# Reading a nanobody's interface with a Tsi6 domain

The nanobody covers a helical surface and adjoining loops on a Tsi6 domain-containing protein from Thalassolituus, where hydrophobic side chains lie among charged and polar ones. All structures here are computed, and every verdict on binding comes from those models rather than from measurement.

Target sequence: MKDKIVDMIDEVLPEIQLKEKTSEDSNIYASIARQLEFLKNCYENGLDYRVKLNGKKLNFGIIASRNFAGPEEELEEKISRINSYIIHN

Starting nanobody: QVKLQQSGGGLVQPGGSLRLSCAASESVSRIFSMGWYRQAPGNQRELVATIILDFGTDYADSVKGRFTISRDNAKNTVYLQMNNLEPGDTAVYYCNLEQLRPGRPSIQYWGQGTQVTVSS

Numbering runs sequentially along each chain, and all mutations are in the binder. Each trial modifies the baseline, the best design so far.

## The helical face and its rim

Trial 1 combines L53I and D54F in CDR2 with L100F in CDR3. Binder L53 rests against target R34 and F38, D54 grazes target R34, and L100 meets target E37, F38 and N41. Does the variant retain, exceed or fall short of the baseline's binding?

Prediction: It falls far short, with no reliable placement on the target. Branching or added bulk may spoil the fit around target F38, but the effects cannot be separated.

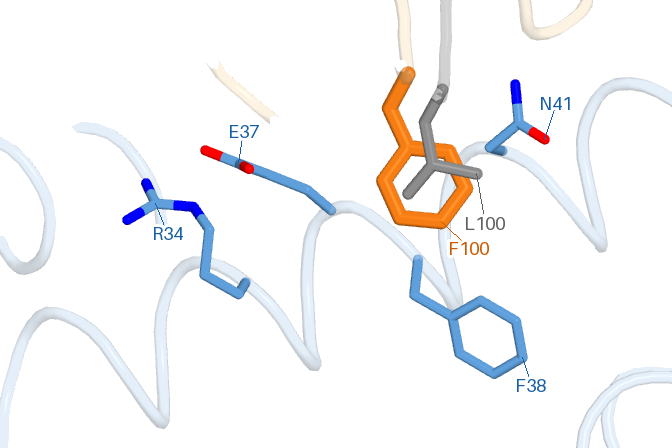
L100F is shown with the old side chain gray, the new one orange, and target R34, E37, F38 and N41 blue. The close-ups each come from a single predicted structure, whose polar contacts are dashed; the text goes by what most predictions agree on, which may be fewer bonds.

Trial 2 makes P102R in CDR3, where the proline only brushes target E44. Does it help, hurt or make no difference?

Prediction: It hurts, and the binding position becomes uncertain. Proline restricts the backbone and may help shape this version of the loop.

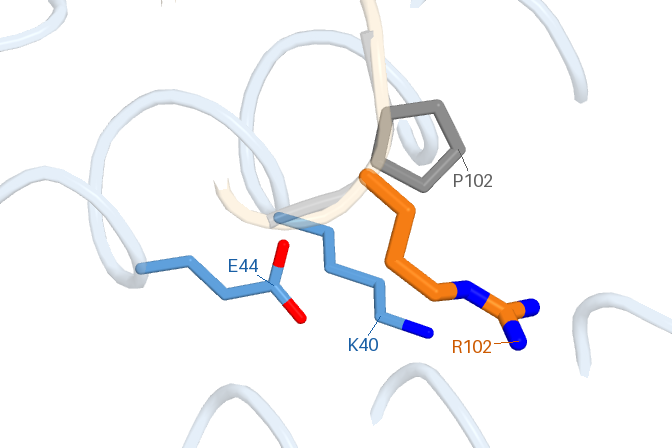
P102R appears with target K40 and E44.

## CDR2, CDR3 and the target's loops

Trial 3 brings together S29K in CDR1, G56L in CDR2 and R101H in CDR3. Binder S29 and G56 have no lasting contacts, while R101 makes a backbone hydrogen bond to target N41. Does binding survive intact?

Prediction: Yes, and it improves, making this the baseline. Binder K29 stays free, H101 keeps the bond, L56 leans on target K56, and F55 shifts from target L58 to N59. Leucine against the lysine's hydrocarbon stem is a plausible, though unisolated, benefit.

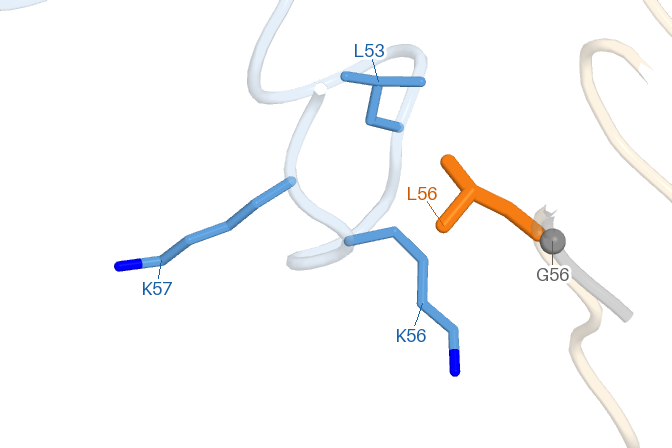
G56L appears with target L53, K56 and K57.

Trial 4 tries F55I, D58Y, L100R and S106T. Binder F55 touches target Q35 and N59, D58 meets target K56, L100 covers target F38 and N41, and S106 has no regular partner. Is this an improvement on the baseline?

Prediction: No, a large step backward, with no dependable complex. Placing arginine's charge beside target F38 is one possible cost among several.

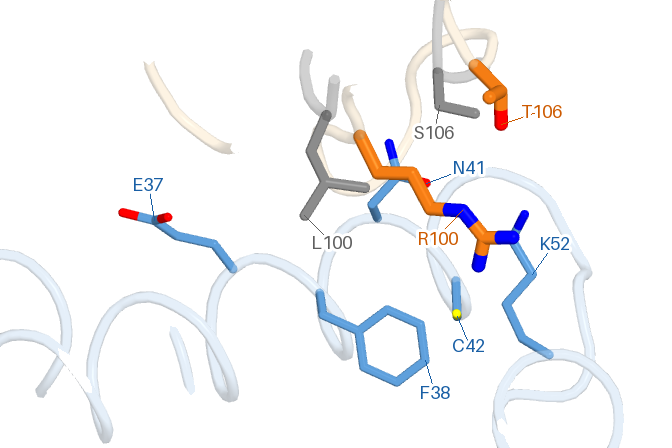
L100R and S106T are overlaid on the earlier pose, with target E37, F38, N41 and K52.

Trial 5 makes T57L, P102R, R104K and P105T. Backbone hydrogen bonds link binder T57 to target K56 and binder R104 to target N41 and N45; the prolines skim target E44 and N45, respectively. Does binding match, exceed or fall short of the baseline?

Prediction: It exceeds it, and all these mutations carry forward. Those bonds disappear, and of the new residues only K104 keeps a partner, target L47. Binder I52, D54 and F55 gain contacts with target K56, S31 and L58, respectively, so CDR2 may sit better. P102R, harmful alone, is either tolerated or outweighed here.

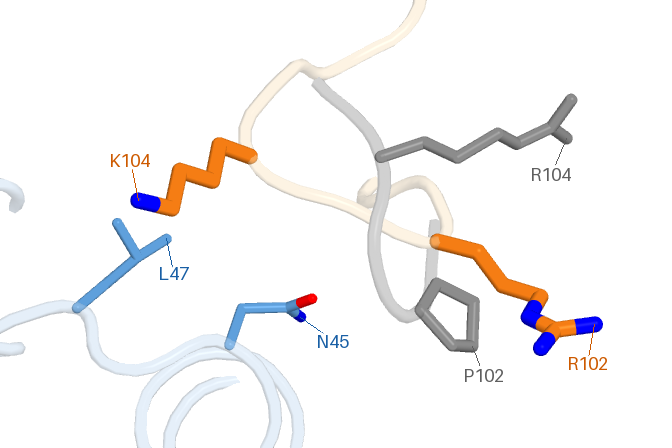
R104K and P102R appear with target N45 and L47, the old binder overlaid on the new pose.

## Around target F38

Trial 6 combines I31D, L53Q and K104Y. Binder I31 grazes target R34, and K104 meets target L47. Binder L53 nestles among target R34, Q35 and F38, with a backbone hydrogen bond to target S31. Helpful, harmful or neutral?

Prediction: Very harmful, and no convincing pose emerges. Polar glutamine may suit leucine's niche poorly, though the other mutations could contribute.

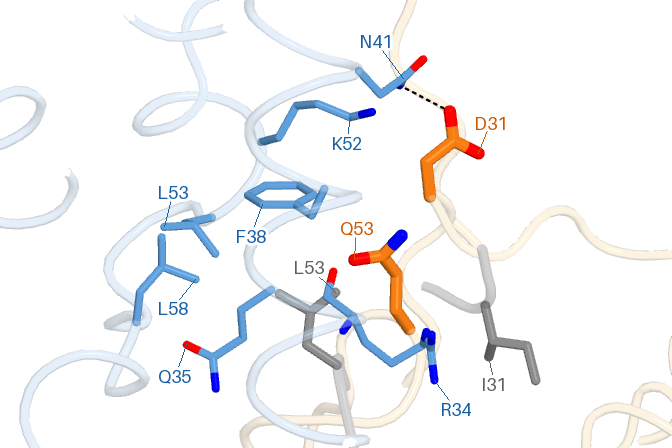
L53Q and I31D appear with target residues including R34, Q35 and F38.

Trial 7 makes F32K, L56W and H101L. Binder F32 in CDR1 lies against target F38 and K52, L56 touches target K56, and H101 bonds through its backbone to target N41. Does binding survive intact?

Prediction: No, it weakens sharply. Binder K32 hydrogen-bonds to the backbone of target K52, W56 spreads over target Q35 and K56 through N59, and L101 keeps its bond. Binder D54 forms a salt bridge with target R34 but nears the like-charged E20. Binder F55 loses target Q35 and L58, and D58 loses target K56. These losses, with the missing ring against target F38, may outweigh tryptophan's reach.

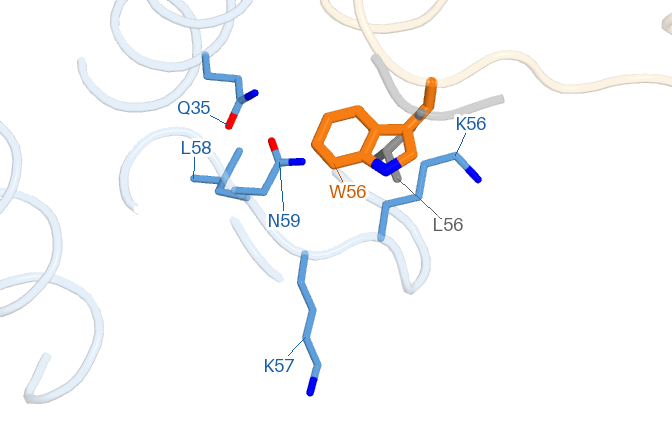
L56W appears with target Q35 and K56 through N59.

Trial 8 tries F32N, L56E and S106H. Binder F32 contacts target F38 and K52, L56 meets target K56, and S106 just reaches target K52. Is the variant an improvement?

Prediction: No, a major step backward, without a trustworthy pose. Glutamate could in principle attract target K56, but losing the hydrophobic side chains may cost more.

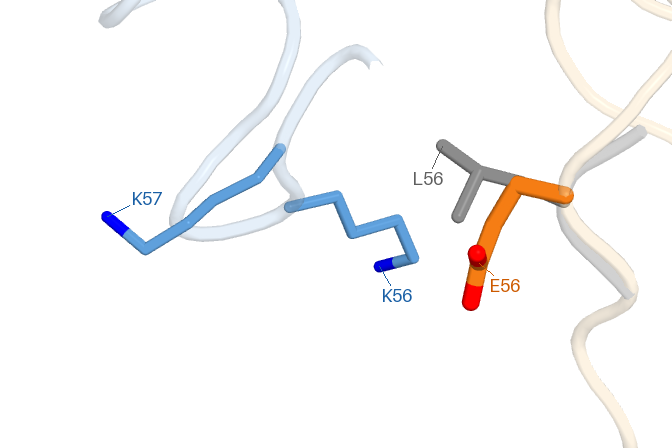
L56E is overlaid on the earlier pose beside target K56 and K57.

## Behind and across the contact surface

Trial 9 makes M34I at the end of CDR1, where methionine has no persistent target contact. Does the variant retain, exceed or fall short of the baseline's binding?

Prediction: It exceeds it and becomes the baseline. Isoleucine also lacks a steady target partner, so contacts do not explain the gain. It might support the loops from within.

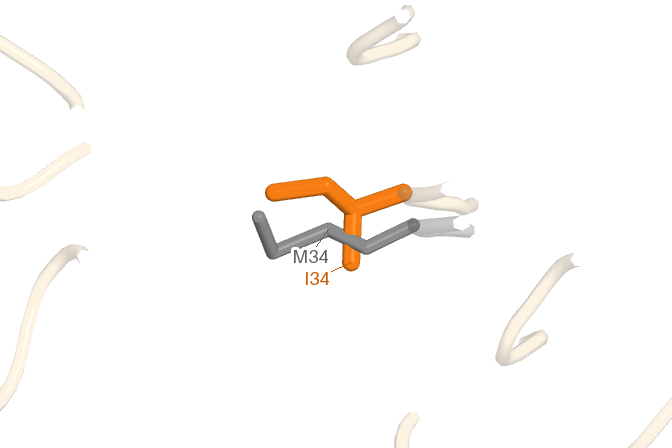
M34I is shown with no target residue near enough to draw.

Trial 10 combines F55K, D58N, E98Q and G103E. Binder F55 lies against target Q35, L58 and N59. Binder D58 and E98 form salt bridges with target K56 and K52, respectively, and G103 bonds through its backbone to target N45. Does the set help, hurt or change nothing?

Prediction: It hurts badly, leaving the pose unresolved. The lost ring, neutralized acids or reduced backbone freedom could each be responsible.

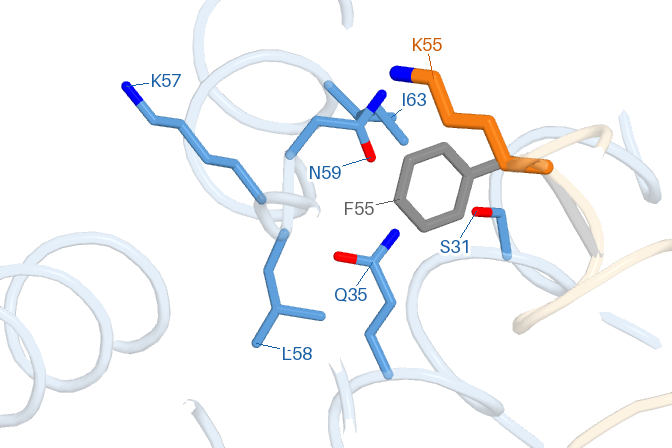
F55K is overlaid on the earlier pose among target residues including Q35, L58 and N59.

## Beside target R34 and E37

Trial 11 makes D54G in CDR2, where aspartate rests on target S31. Does binding come through intact?

Prediction: No, it weakens greatly. Glycine only skims target S31 and R34, and a new hydrogen bond from binder N73 to target N27 does not compensate. The aspartate probably supplies useful contact or limits loop flexibility.

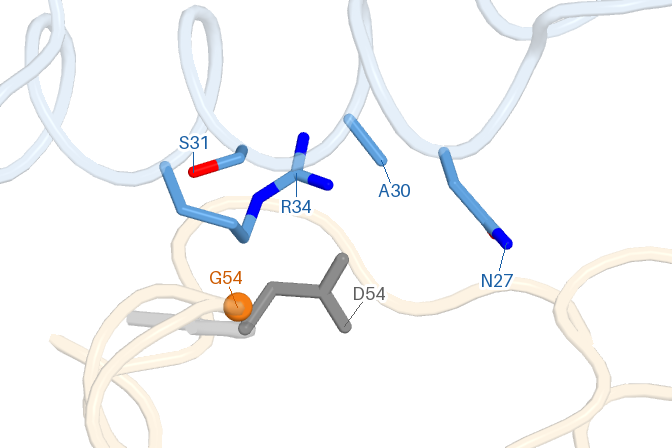
D54G appears with target N27, A30, S31 and R34.

Trial 12 tries V28I, I31V and H101S. Binder V28 has no steady partner, I31 brushes target R34 and E37, and H101 has its backbone bond to target N41. Does this improve on the baseline?

Prediction: No, a step backward. Binder S101 keeps the bond, while I28 and V31 lack lasting contacts. Binder R30 trades packing for a salt bridge with target E37 but approaches the positive R34, and D58 gains a hydrogen bond to target N54. Binder I52 and L53 lose target K56 and Q35, respectively. Repulsion and looser packing may explain the decline.

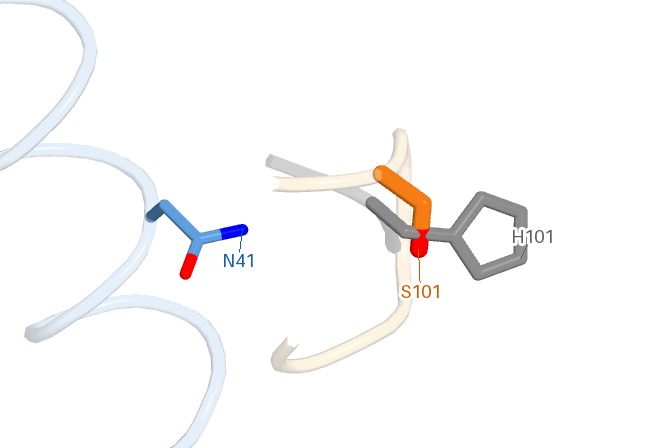
H101S appears with target N41.

Trial 13 combines R30Y, I31D and D54L. Binder R30 lies along target E37, I31 grazes target R34 and E37, and D54 touches target S31. Does binding match, exceed or fall short of the baseline?

Prediction: It falls far short, with no credible placement. Losing D54 may matter again, but I31D also recurs from trial 6, so the cause is unclear.

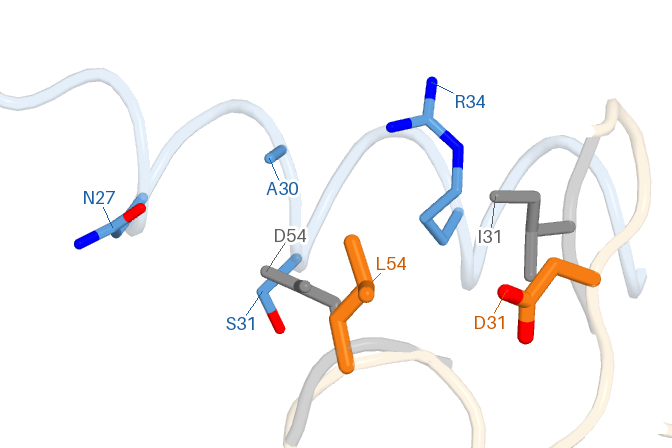
D54L and I31D appear with target N27, A30, S31 and R34.

Trial 14 makes R30V alone, replacing the CDR1 arginine that lies along target E37. Helpful, harmful or neutral?

Prediction: Harmful. Valine still touches target E37, and binder D54 gains contact with target R34. A long, positive side chain may suit the glutamate better.

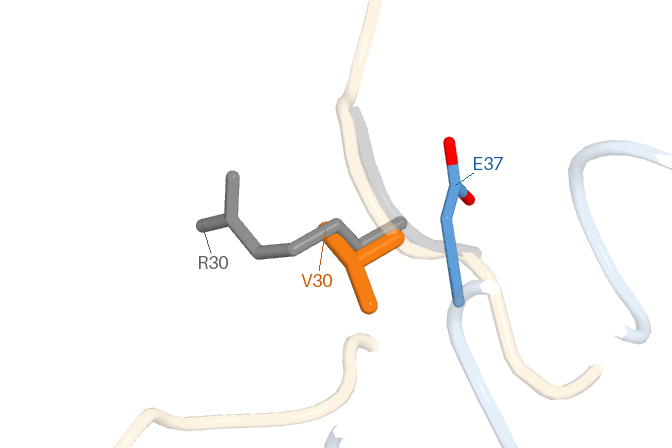
R30V appears with target E37.

## From the rim to the center

Trial 15 makes H101S, K104R and S106N in CDR3. Binder H101 bonds through its backbone to target N41, K104 touches target L47, and S106 has no steady partner. Does binding survive intact?

Prediction: Yes, and it improves, giving a new baseline. Binder R104 lies against target N45 and L47 and hydrogen-bonds to the N45 backbone. Binder S101 keeps its bond, N106 grazes target K52, and R102 and G103 add backbone bonds to target N45 and N41, respectively. Binder F32 moves from target K52 to target L53, and binder E98 loses its salt bridge. The richer hydrogen bonding may drive the gain, though no mutation is isolated.

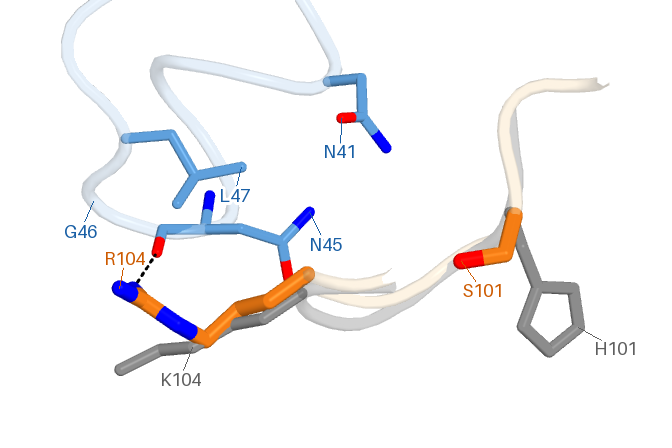
K104R and H101S appear with target N41, N45, G46 and L47.

Trial 16 makes L53I alone, where the binder's leucine fits against target R34, Q35 and F38. Is this an improvement?

Prediction: No, a large step backward, with no reliable pose. Isoleucine has the same size but branches nearer the backbone, suggesting that shape matters here as well as hydrophobicity.

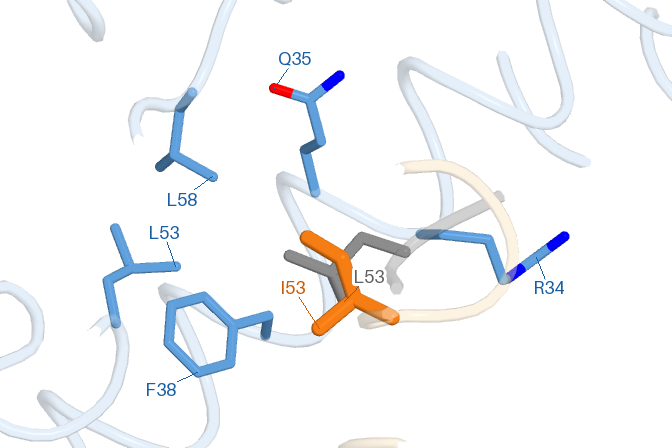
L53I appears with target R34, Q35, F38, L53 and L58.

## What this target wants

The best design comes from trial 15 and is predicted to bind far better than the start. It carries S29K, M34I, G56L, T57L, R101S, P102R, P105T and S106N, with R104 restored.

Final sequence: QVKLQQSGGGLVQPGGSLRLSCAASESVKRIFSIGWYRQAPGNQRELVATIILDFLLDYADSVKGRFTISRDNAKNTVYLQMNNLEPGDTAVYYCNLEQLSRGRTNIQYWGQGTQVTVSS

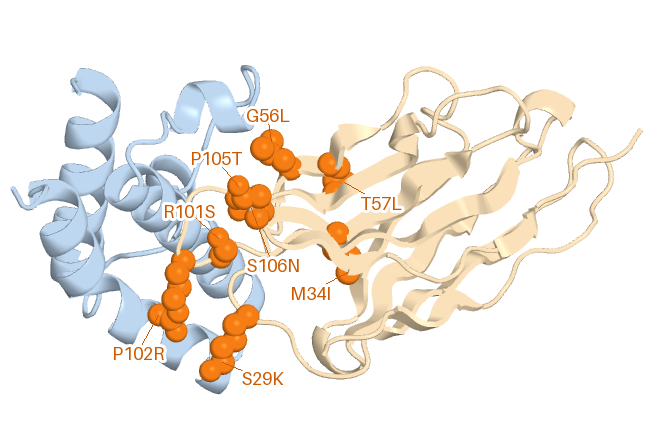
The final complex shows the target pale blue, the binder pale orange and side chains changed from the start as orange spheres.

The predictions favor a hydrophobic center, with binder F32, L53 and L100 around target F38, and binder F55 and L56 against the target's K56 to N59 loop. Around it they favor binder R30 beside target E37, D54 at target S31 and an acidic D58 facing target K56. CDR3 holds target N41 and N45 largely through backbone hydrogen bonds, joined by the arginine at 104, while I34 helps from outside the interface.

Single mutations support binder R30, I34, L53 and D54; the other preferences rest on contacts and grouped changes. The predictions argue against reshaping binder L53, shortening R30 or stripping D54 to glycine and, less certainly, against putting polar or charged side chains into the hydrophobic center.